Designing a minibinder against a Halopiger DUF7344 protein

The starting design is a helical minibinder of 94 residues that lies against its target, a DUF7344 domain-containing protein from Halopiger, using its first and third helices. Every structure and every change in binding described here comes from a computational model, and none is measured.

Target sequence: MNTAEALTLLADTDRRRAVAALLETETTTIDALSERLADARRQDDAGVESDADRFERTKIGLIHDHLPRLADHGVLEYDARNGDVVLEDASDLEPYLAVDETTVSIAPQNE

Starting design: NEIIDELEEVLDFLEEKFEEAKSSISAKDRKEIKKALDKQKKAIQDAIKKIKHHHHDDDDDDDEKILEDLAKGAIQFIILLEAARKKYAKKKSQ

Folding the sequences together gives this model.
Amino acid sequence: MNTAEALTLLADTDRRRAVAALLETETTTIDALSERLADARRQDDAGVESDADRFERTKIGLIHDHLPRLADHGVLEYDARNGDVVLEDASDLEPYLAVDETTVSIAPQNE
Amino acid sequence: NEIIDELEEVLDFLEEKFEEAKSSISAKDRKEIKKALDKQKKAIQDAIKKIKHHHHDDDDDDDEKILEDLAKGAIQFIILLEAARKKYAKKKSQ
Repeated sequence: MNTAEALTLLADTDRRRAVAALLETETTTIDALSERLADARRQDDAGVESDADRFERTKIGLIHDHLPRLADHGVLEYDARNGDVVLEDASDLEPYLAVDETTVSIAPQNE
Repeated sequence: NEIIDELEEVLDFLEEKFEEAKSSISAKDRKEIKKALDKQKKAIQDAIKKIKHHHHDDDDDDDEKILEDLAKGAIQFIILLEAARKKYAKKKSQ
């Protein structure tokens, strides 16, 4: 895929994190992936949302948006019946997954 | 040139994402993010000019690294936008 398509896929925090997780494990389940992404969100939000609500919201986003979109670009395959998720090809995305979300800020510039 | 075409698509991507998000960001944060957008766009435009002045095949590896580095900057910009949208959405729900 070209650079602009890669950027579009990685424009969502959960999609970036899902691809990064699959590069480590290559095979996972929708539930395991949802839990891992929800745990990452908990660290971002400092416990504002309950664990169960965070998991459910994360899983809904994966099933209805992120997994279909990643599958359409050949990045992964998933099986809705048994919940398996399998990495196919993330080589075009890998250069952009090292960008650290915690180092990006809106800085005042008046000095 | 394929790298120039991809850089022009990165410019369009940045503008599109800013336009999509700006009504969901505070006026203060929009001003700061617009400055970041303009800085990133200028860097891409300067890179396009530099690549257009290259005439030899040995520059292609350098041009691909320029594209990759600027695309990483675009991801950083998107992360900035997402943080500002979350901040604004939190204020509206209160």

From binder helix 1, E6 hydrogen-bonds to the target's T3, while E9, V10 and F13 rest on its A4, L7 and A11. Binder helix 3 runs across two helical stretches of the target: A71, A74, I75 and I78 cover L7 and A11, while E68, A71, K72, I75, Q76 and I79 meet the patch formed by P95, Y96 and V99. Further along, the binder's E82 hydrogen-bonds to the target's T13.

All mutations are in the binder. Each mutant is built from, and compared with, the reference, meaning the best design so far.

1. I78L changes a helix 3 isoleucine that rests on the target's A11. The mutation is predicted to impair binding severely, and the mutant has no reliable docked position. Leucine is the same size as isoleucine but branches one carbon further from the backbone, so the difficulty is probably one of shape.

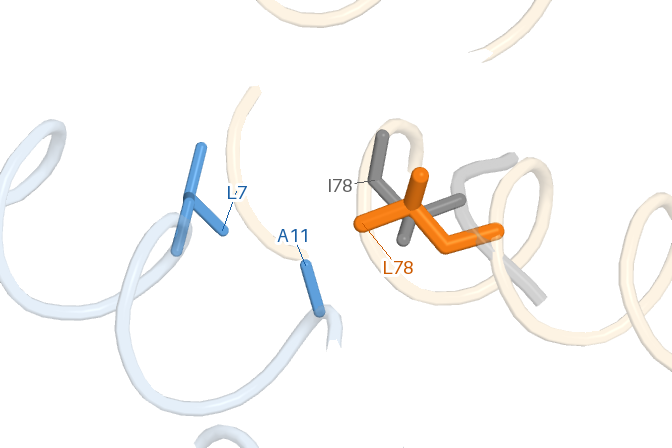
I78L beside the target's L7 and A11, with the old side chain in gray, the new one in orange and target residues in blue. Each close-up shows one of several predicted models, with close polar atoms joined by dashes; some don't hold up in repeat predictions, and the text doesn't count them.

2. L67Q replaces a helix 3 leucine that only grazes the target's T3. One would expect this mutant to bind more weakly than the reference. Q67 lies against T3 and hydrogen-bonds to it, but the binder's E6 loses a hydrogen bond to the same residue. The glutamine may be competing for a partner that was already satisfied.

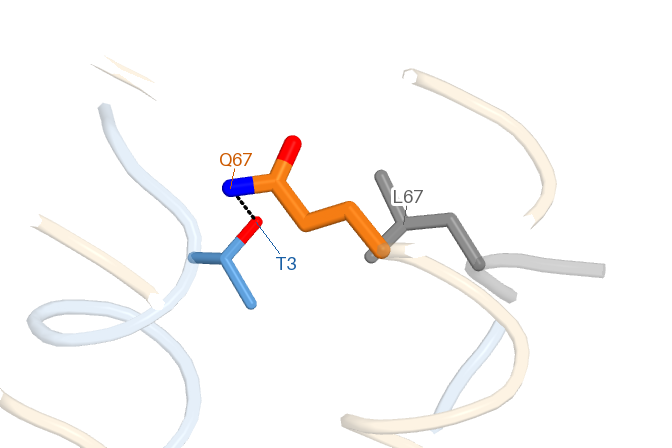
L67Q and the target's T3.

3. F13Y adds a hydroxyl to the helix 1 ring that covers the target's L7 and A11. Under this mutation, the interaction is predicted to be strongly disfavoured, and the model cannot place the binder with confidence. Plausibly these nonpolar neighbours offer the hydroxyl neither room nor a hydrogen-bonding partner.

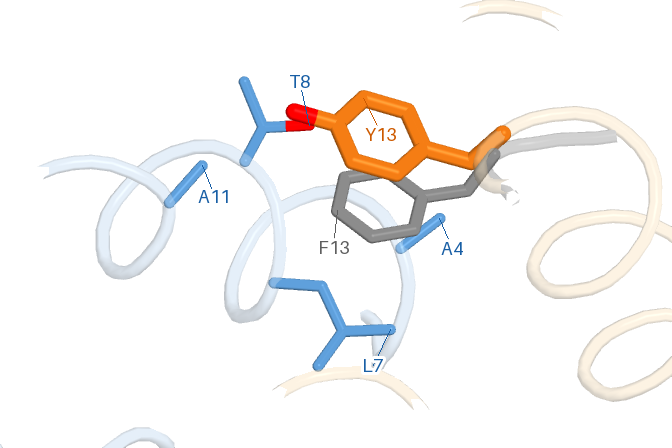
F13Y, laid onto the earlier design's pose, with the target's A4, L7, T8 and A11.

4. A71G removes a helix 3 methyl group that sits against the target's L7 and Y96. The model suggests that this makes a tighter binder, and the mutant becomes the reference. G71 only brushes T3, L7 and Y96, and the binder's I79 loses touch with the target's E101, so added contact does not explain the gain. Glycine usually costs helix stability, but here it may let the two proteins settle together more comfortably.

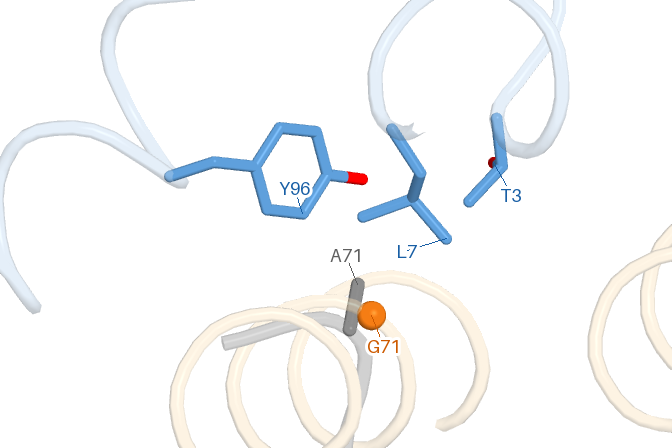
A71G with the target's T3, L7 and Y96.

5. I75K puts a lysine in helix 3 where isoleucine bridges the target's L7, Y96 and V99. We'd expect binding to be far weaker than the reference's. No dependable binding arrangement emerges. Burying a charged amine among these hydrophobic side chains would strip it of water with little in return, which is the likely cause.

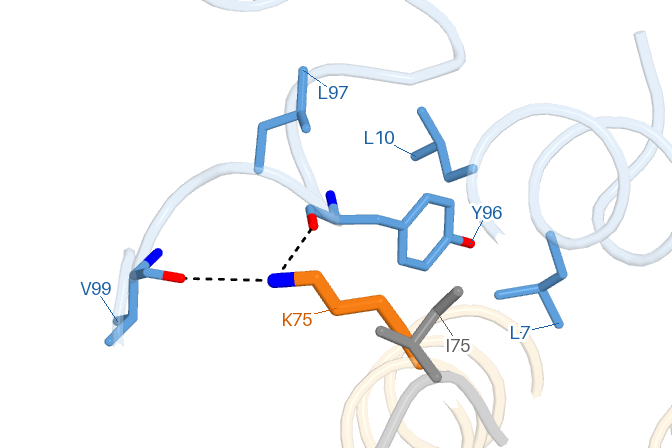
I75K among the target's L7, L10, Y96, L97 and V99.

6. A74M lengthens a small helix 3 side chain that touches the target's L7. The mutation greatly impairs predicted binding. M74 still meets L7, but the binder shifts: its E6 loses the hydrogen bond to the backbone of the target's T3, and its K72 leaves the target's V99. New contacts, such as the binder's I75 with the target's L10, do not compensate. The methionine appears to act as a wedge.

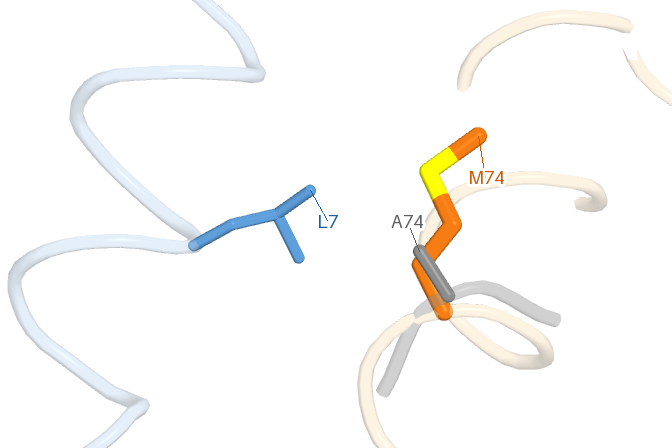
A74M and the target's L7.

7. A74L gives the same alanine, next to the target's L7, a branched replacement. One would expect this mutant to bind much more weakly than the reference. L74 keeps the L7 contact, but the binder moves again, separating its F13 from the target's A11 and its K72 from Y96, and costing E6 a hydrogen bond to T3. Flexible and branched chains fare alike, which points to bulk as the problem.

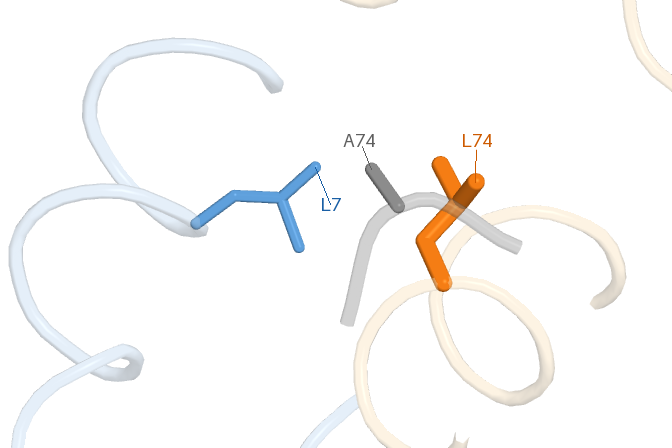
A74L and the target's L7.

8. I78A trims the isoleucine on the target's A11 to a methyl group. The interaction is predicted to be essentially unaffected, and the reference stays. A78 still reaches A11 in a shifted pose, where the binder's E9 hydrogen-bonds to the target's backbone at T3 and A4 instead of to N2, and E6 gives up its bond to the T3 backbone. Together with I78L, this suggests that the site can do without bulk but is particular about where bulk goes.

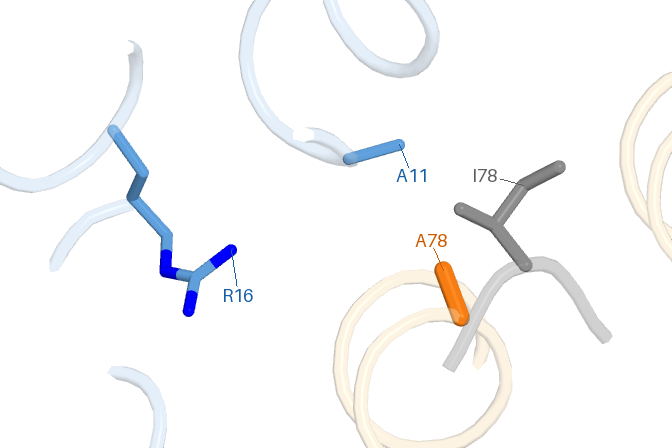
I78A with the target's A11 and R16.

9. I75M and I79L arrive together in helix 3. In the reference, I75 lies on the target's L7, Y96 and V99, while I79 only skims R16, V99 and D100. The pair is predicted to make a tighter binder, and both mutations are carried forward. M75 keeps the old partners and extends to L10 and R16, while L79 settles on V99 and E101. The pose shifts, bringing the binder's L80 to the target's V104 and S105 and its K86 to D44, and taking its A74 off L7. A flexible, uncharged methionine may fill this hydrophobic site more completely, but the credit cannot be divided between the two mutations.

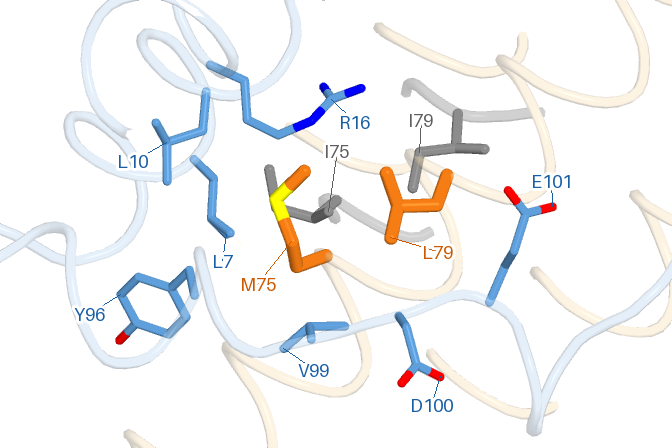
I75M and I79L with the target's L7, L10, R16, Y96, V99, D100 and E101.

10. L70Y alters a helix 3 leucine with no lasting contact with the target. We'd expect binding on par with the reference's, so the mutation is not kept. Y70 reaches P108 near the target's C-terminus, and the binder's A74 regains L7 while its L80 loses S105. A contact this peripheral seems to be worth little.

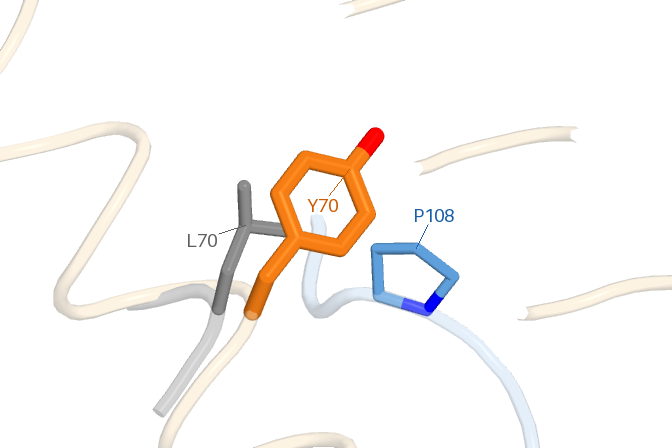
L70Y and the target's P108.

11. E82A removes a helix 3 glutamate that lies against the target's T13, hydrogen-bonds to it and forms a salt bridge with R16. The mutation sharply impairs binding in the model, which finds no convincing placement for the mutant. Alanine can make neither polar interaction, so the carboxylate probably anchors this end of the helix.

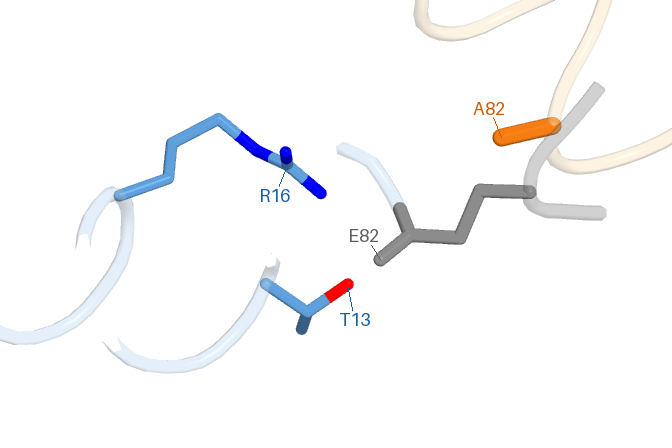
E82A with the target's T13 and R16.

12. E68L replaces a helix 3 glutamate resting on the target's P95. One would expect this mutant to bind more tightly, and it becomes the reference. L68 covers both P95 and Y96. Elsewhere, the binder's A74 returns to L7 and its L79 meets R16, while its L80 leaves S105. The rings of proline and tyrosine offer a largely nonpolar surface, which likely suits leucine better than a carboxylate.

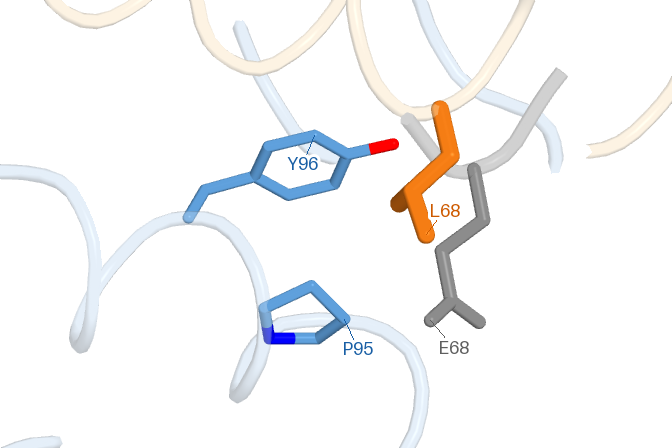
E68L with the target's P95 and Y96.

13. D58I, in a loop, and D61K, in helix 3, replace two aspartates that make no sustained contact with the target. Under these mutations, the interaction is predicted to stay much the same, and neither is kept. The new side chains do not engage the target either, which presumably explains why the change in charge matters so little.

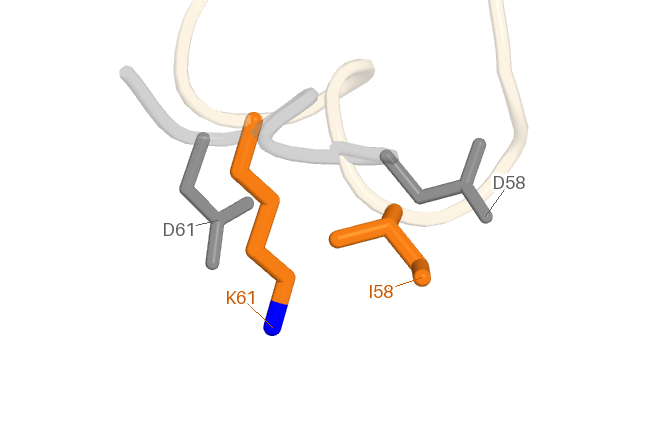
D58I and D61K, with no target residue near enough to be drawn.

14. L70Y is made again, now in the reference that carries E68L, where L70 still has no regular partner on the target. By prediction it makes the binder neither tighter nor looser, and leucine stays. This time Y70 finds no stable contact, and the binder's V10 and L79 lose the target's L7 and R16, respectively. The earlier contact with P108 thus looks incidental.

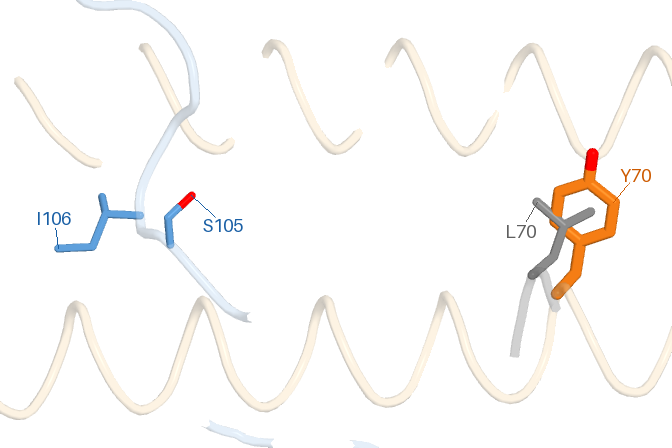
L70Y with the target's S105 and I106.

15. K50E reverses a charge in helix 2, at a position with no persistent target contact. We'd expect binding to match the reference's, and the reference stands. E50 also fails to engage the target, so this charge seems to lie outside the working interface.

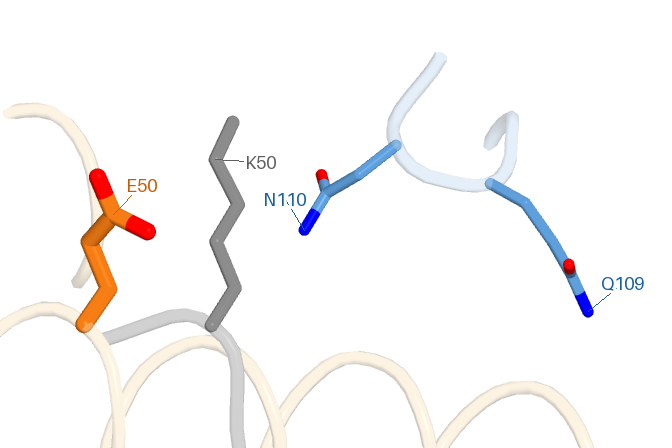
K50E with the target's Q109 and N110.

16. A74H sets an imidazole ring in place of the alanine touching the target's L7. The mutation is computed to impair binding heavily. H74 contacts L7, but the binder's K72 loses P95, Y96 and V99, and helix 1 contacts gained at the target's A4 do not make up for it. As with methionine and leucine, the larger side chain probably pries helix 3 from its seat.

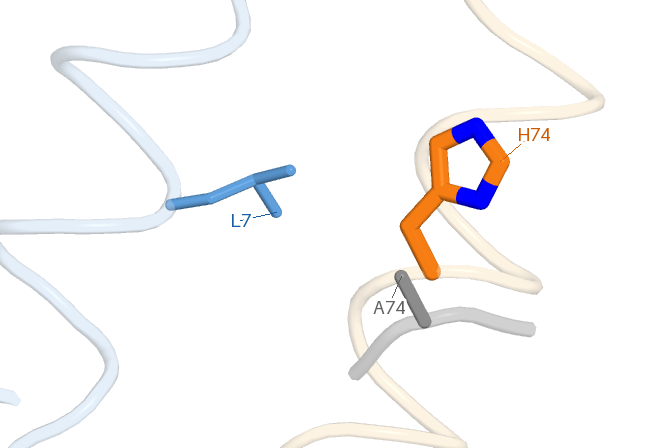
A74H and the target's L7.

17. K72L replaces the helix 3 lysine that stretches across the target's P95, Y96 and V99. One would expect this mutant to bind about as tightly as the reference, and lysine is retained. L72 touches only Y96. Its greater hydrophobicity may offset its shorter reach, and the lysine's charge appears dispensable.

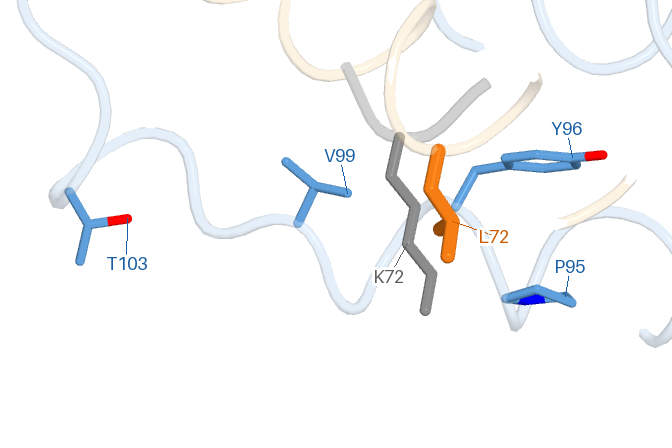
K72L with the target's P95, Y96, V99 and T103.

18. L79A shortens a helix 3 leucine that now lies against the target's R16 and D100. Under this mutation, the interaction is predicted to be disfavoured. A79 makes no lasting contact, and its neighbours suffer: the binder's K72 leaves V99, and its E82 loses both its close packing on T13 and its salt bridge to R16. Leucine may help hold the arginine where the glutamate can reach it.

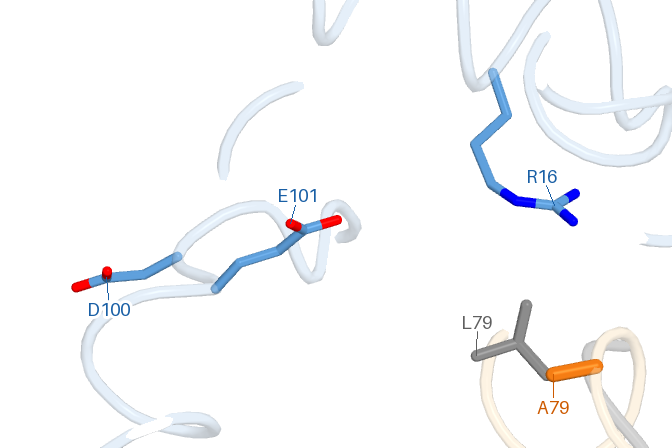
L79A with the target's R16, D100 and E101.

19. E82D removes one methylene from the glutamate that engages the target's T13 and R16. The mutant is predicted to be neither tighter nor looser, so glutamate remains. D82 packs less against T13 but preserves the hydrogen bond and the salt bridge. Set beside E82A, this suggests that the carboxylate matters more than the length of the chain carrying it.

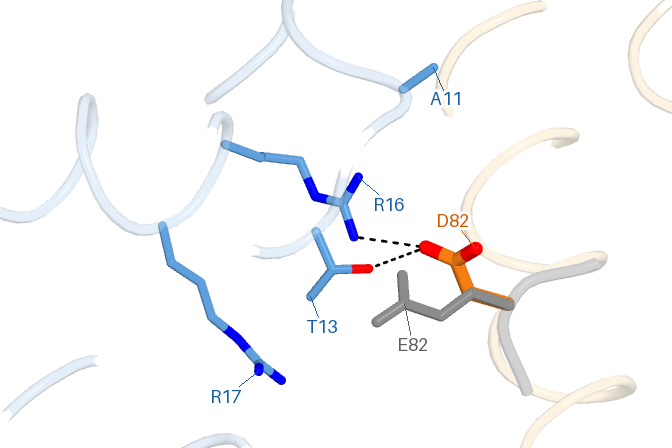
E82D with the target's A11, T13, R16 and R17.

The best design overall is that of mutant 12, which carries E68L, A71G, I75M and I79L. Its interface is modelled with confidence, and it is predicted to bind far better than the starting design.

Final design: NEIIDELEEVLDFLEEKFEEAKSSISAKDRKEIKKALDKQKKAIQDAIKKIKHHHHDDDDDDDEKILLDLGKGAMQFILLLEAARKKYAKKKSQ

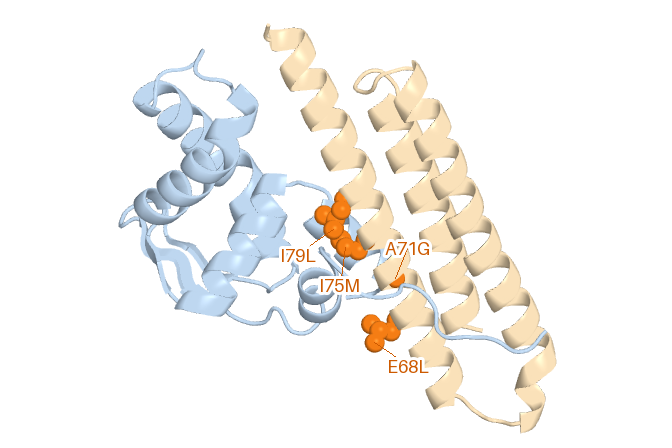
The final complex, with the target in pale blue, the binder in pale orange and the side chains that differ from the start as orange spheres.

Against this target, the predictions favour a closely fitted hydrophobic face over its L7, L10, A11, P95, Y96 and V99. On the binder, that means phenylalanine at 13, leucine at 68, and methionine at 75 paired with leucine at 79. Next to the target's L7 they favour very small side chains, glycine at 71 and alanine at 74. Polar contacts flank this face. At one end the binder's E6 hydrogen-bonds to the target's T3, a role never tested by mutating E6 itself. At the other, position 82 needs a carboxylate, glutamate or aspartate, for the target's T13 and R16.

The predictions argue against bulk at binder position 74, lysine at 75, tyrosine at 13, glutamine at 67 and alanine at 79 or 82. Position 78 accepts isoleucine or alanine but not leucine, and 72 accepts lysine or leucine. The changes tried at 50, 58, 61 and 70, away from the main interface, make little difference to predicted binding.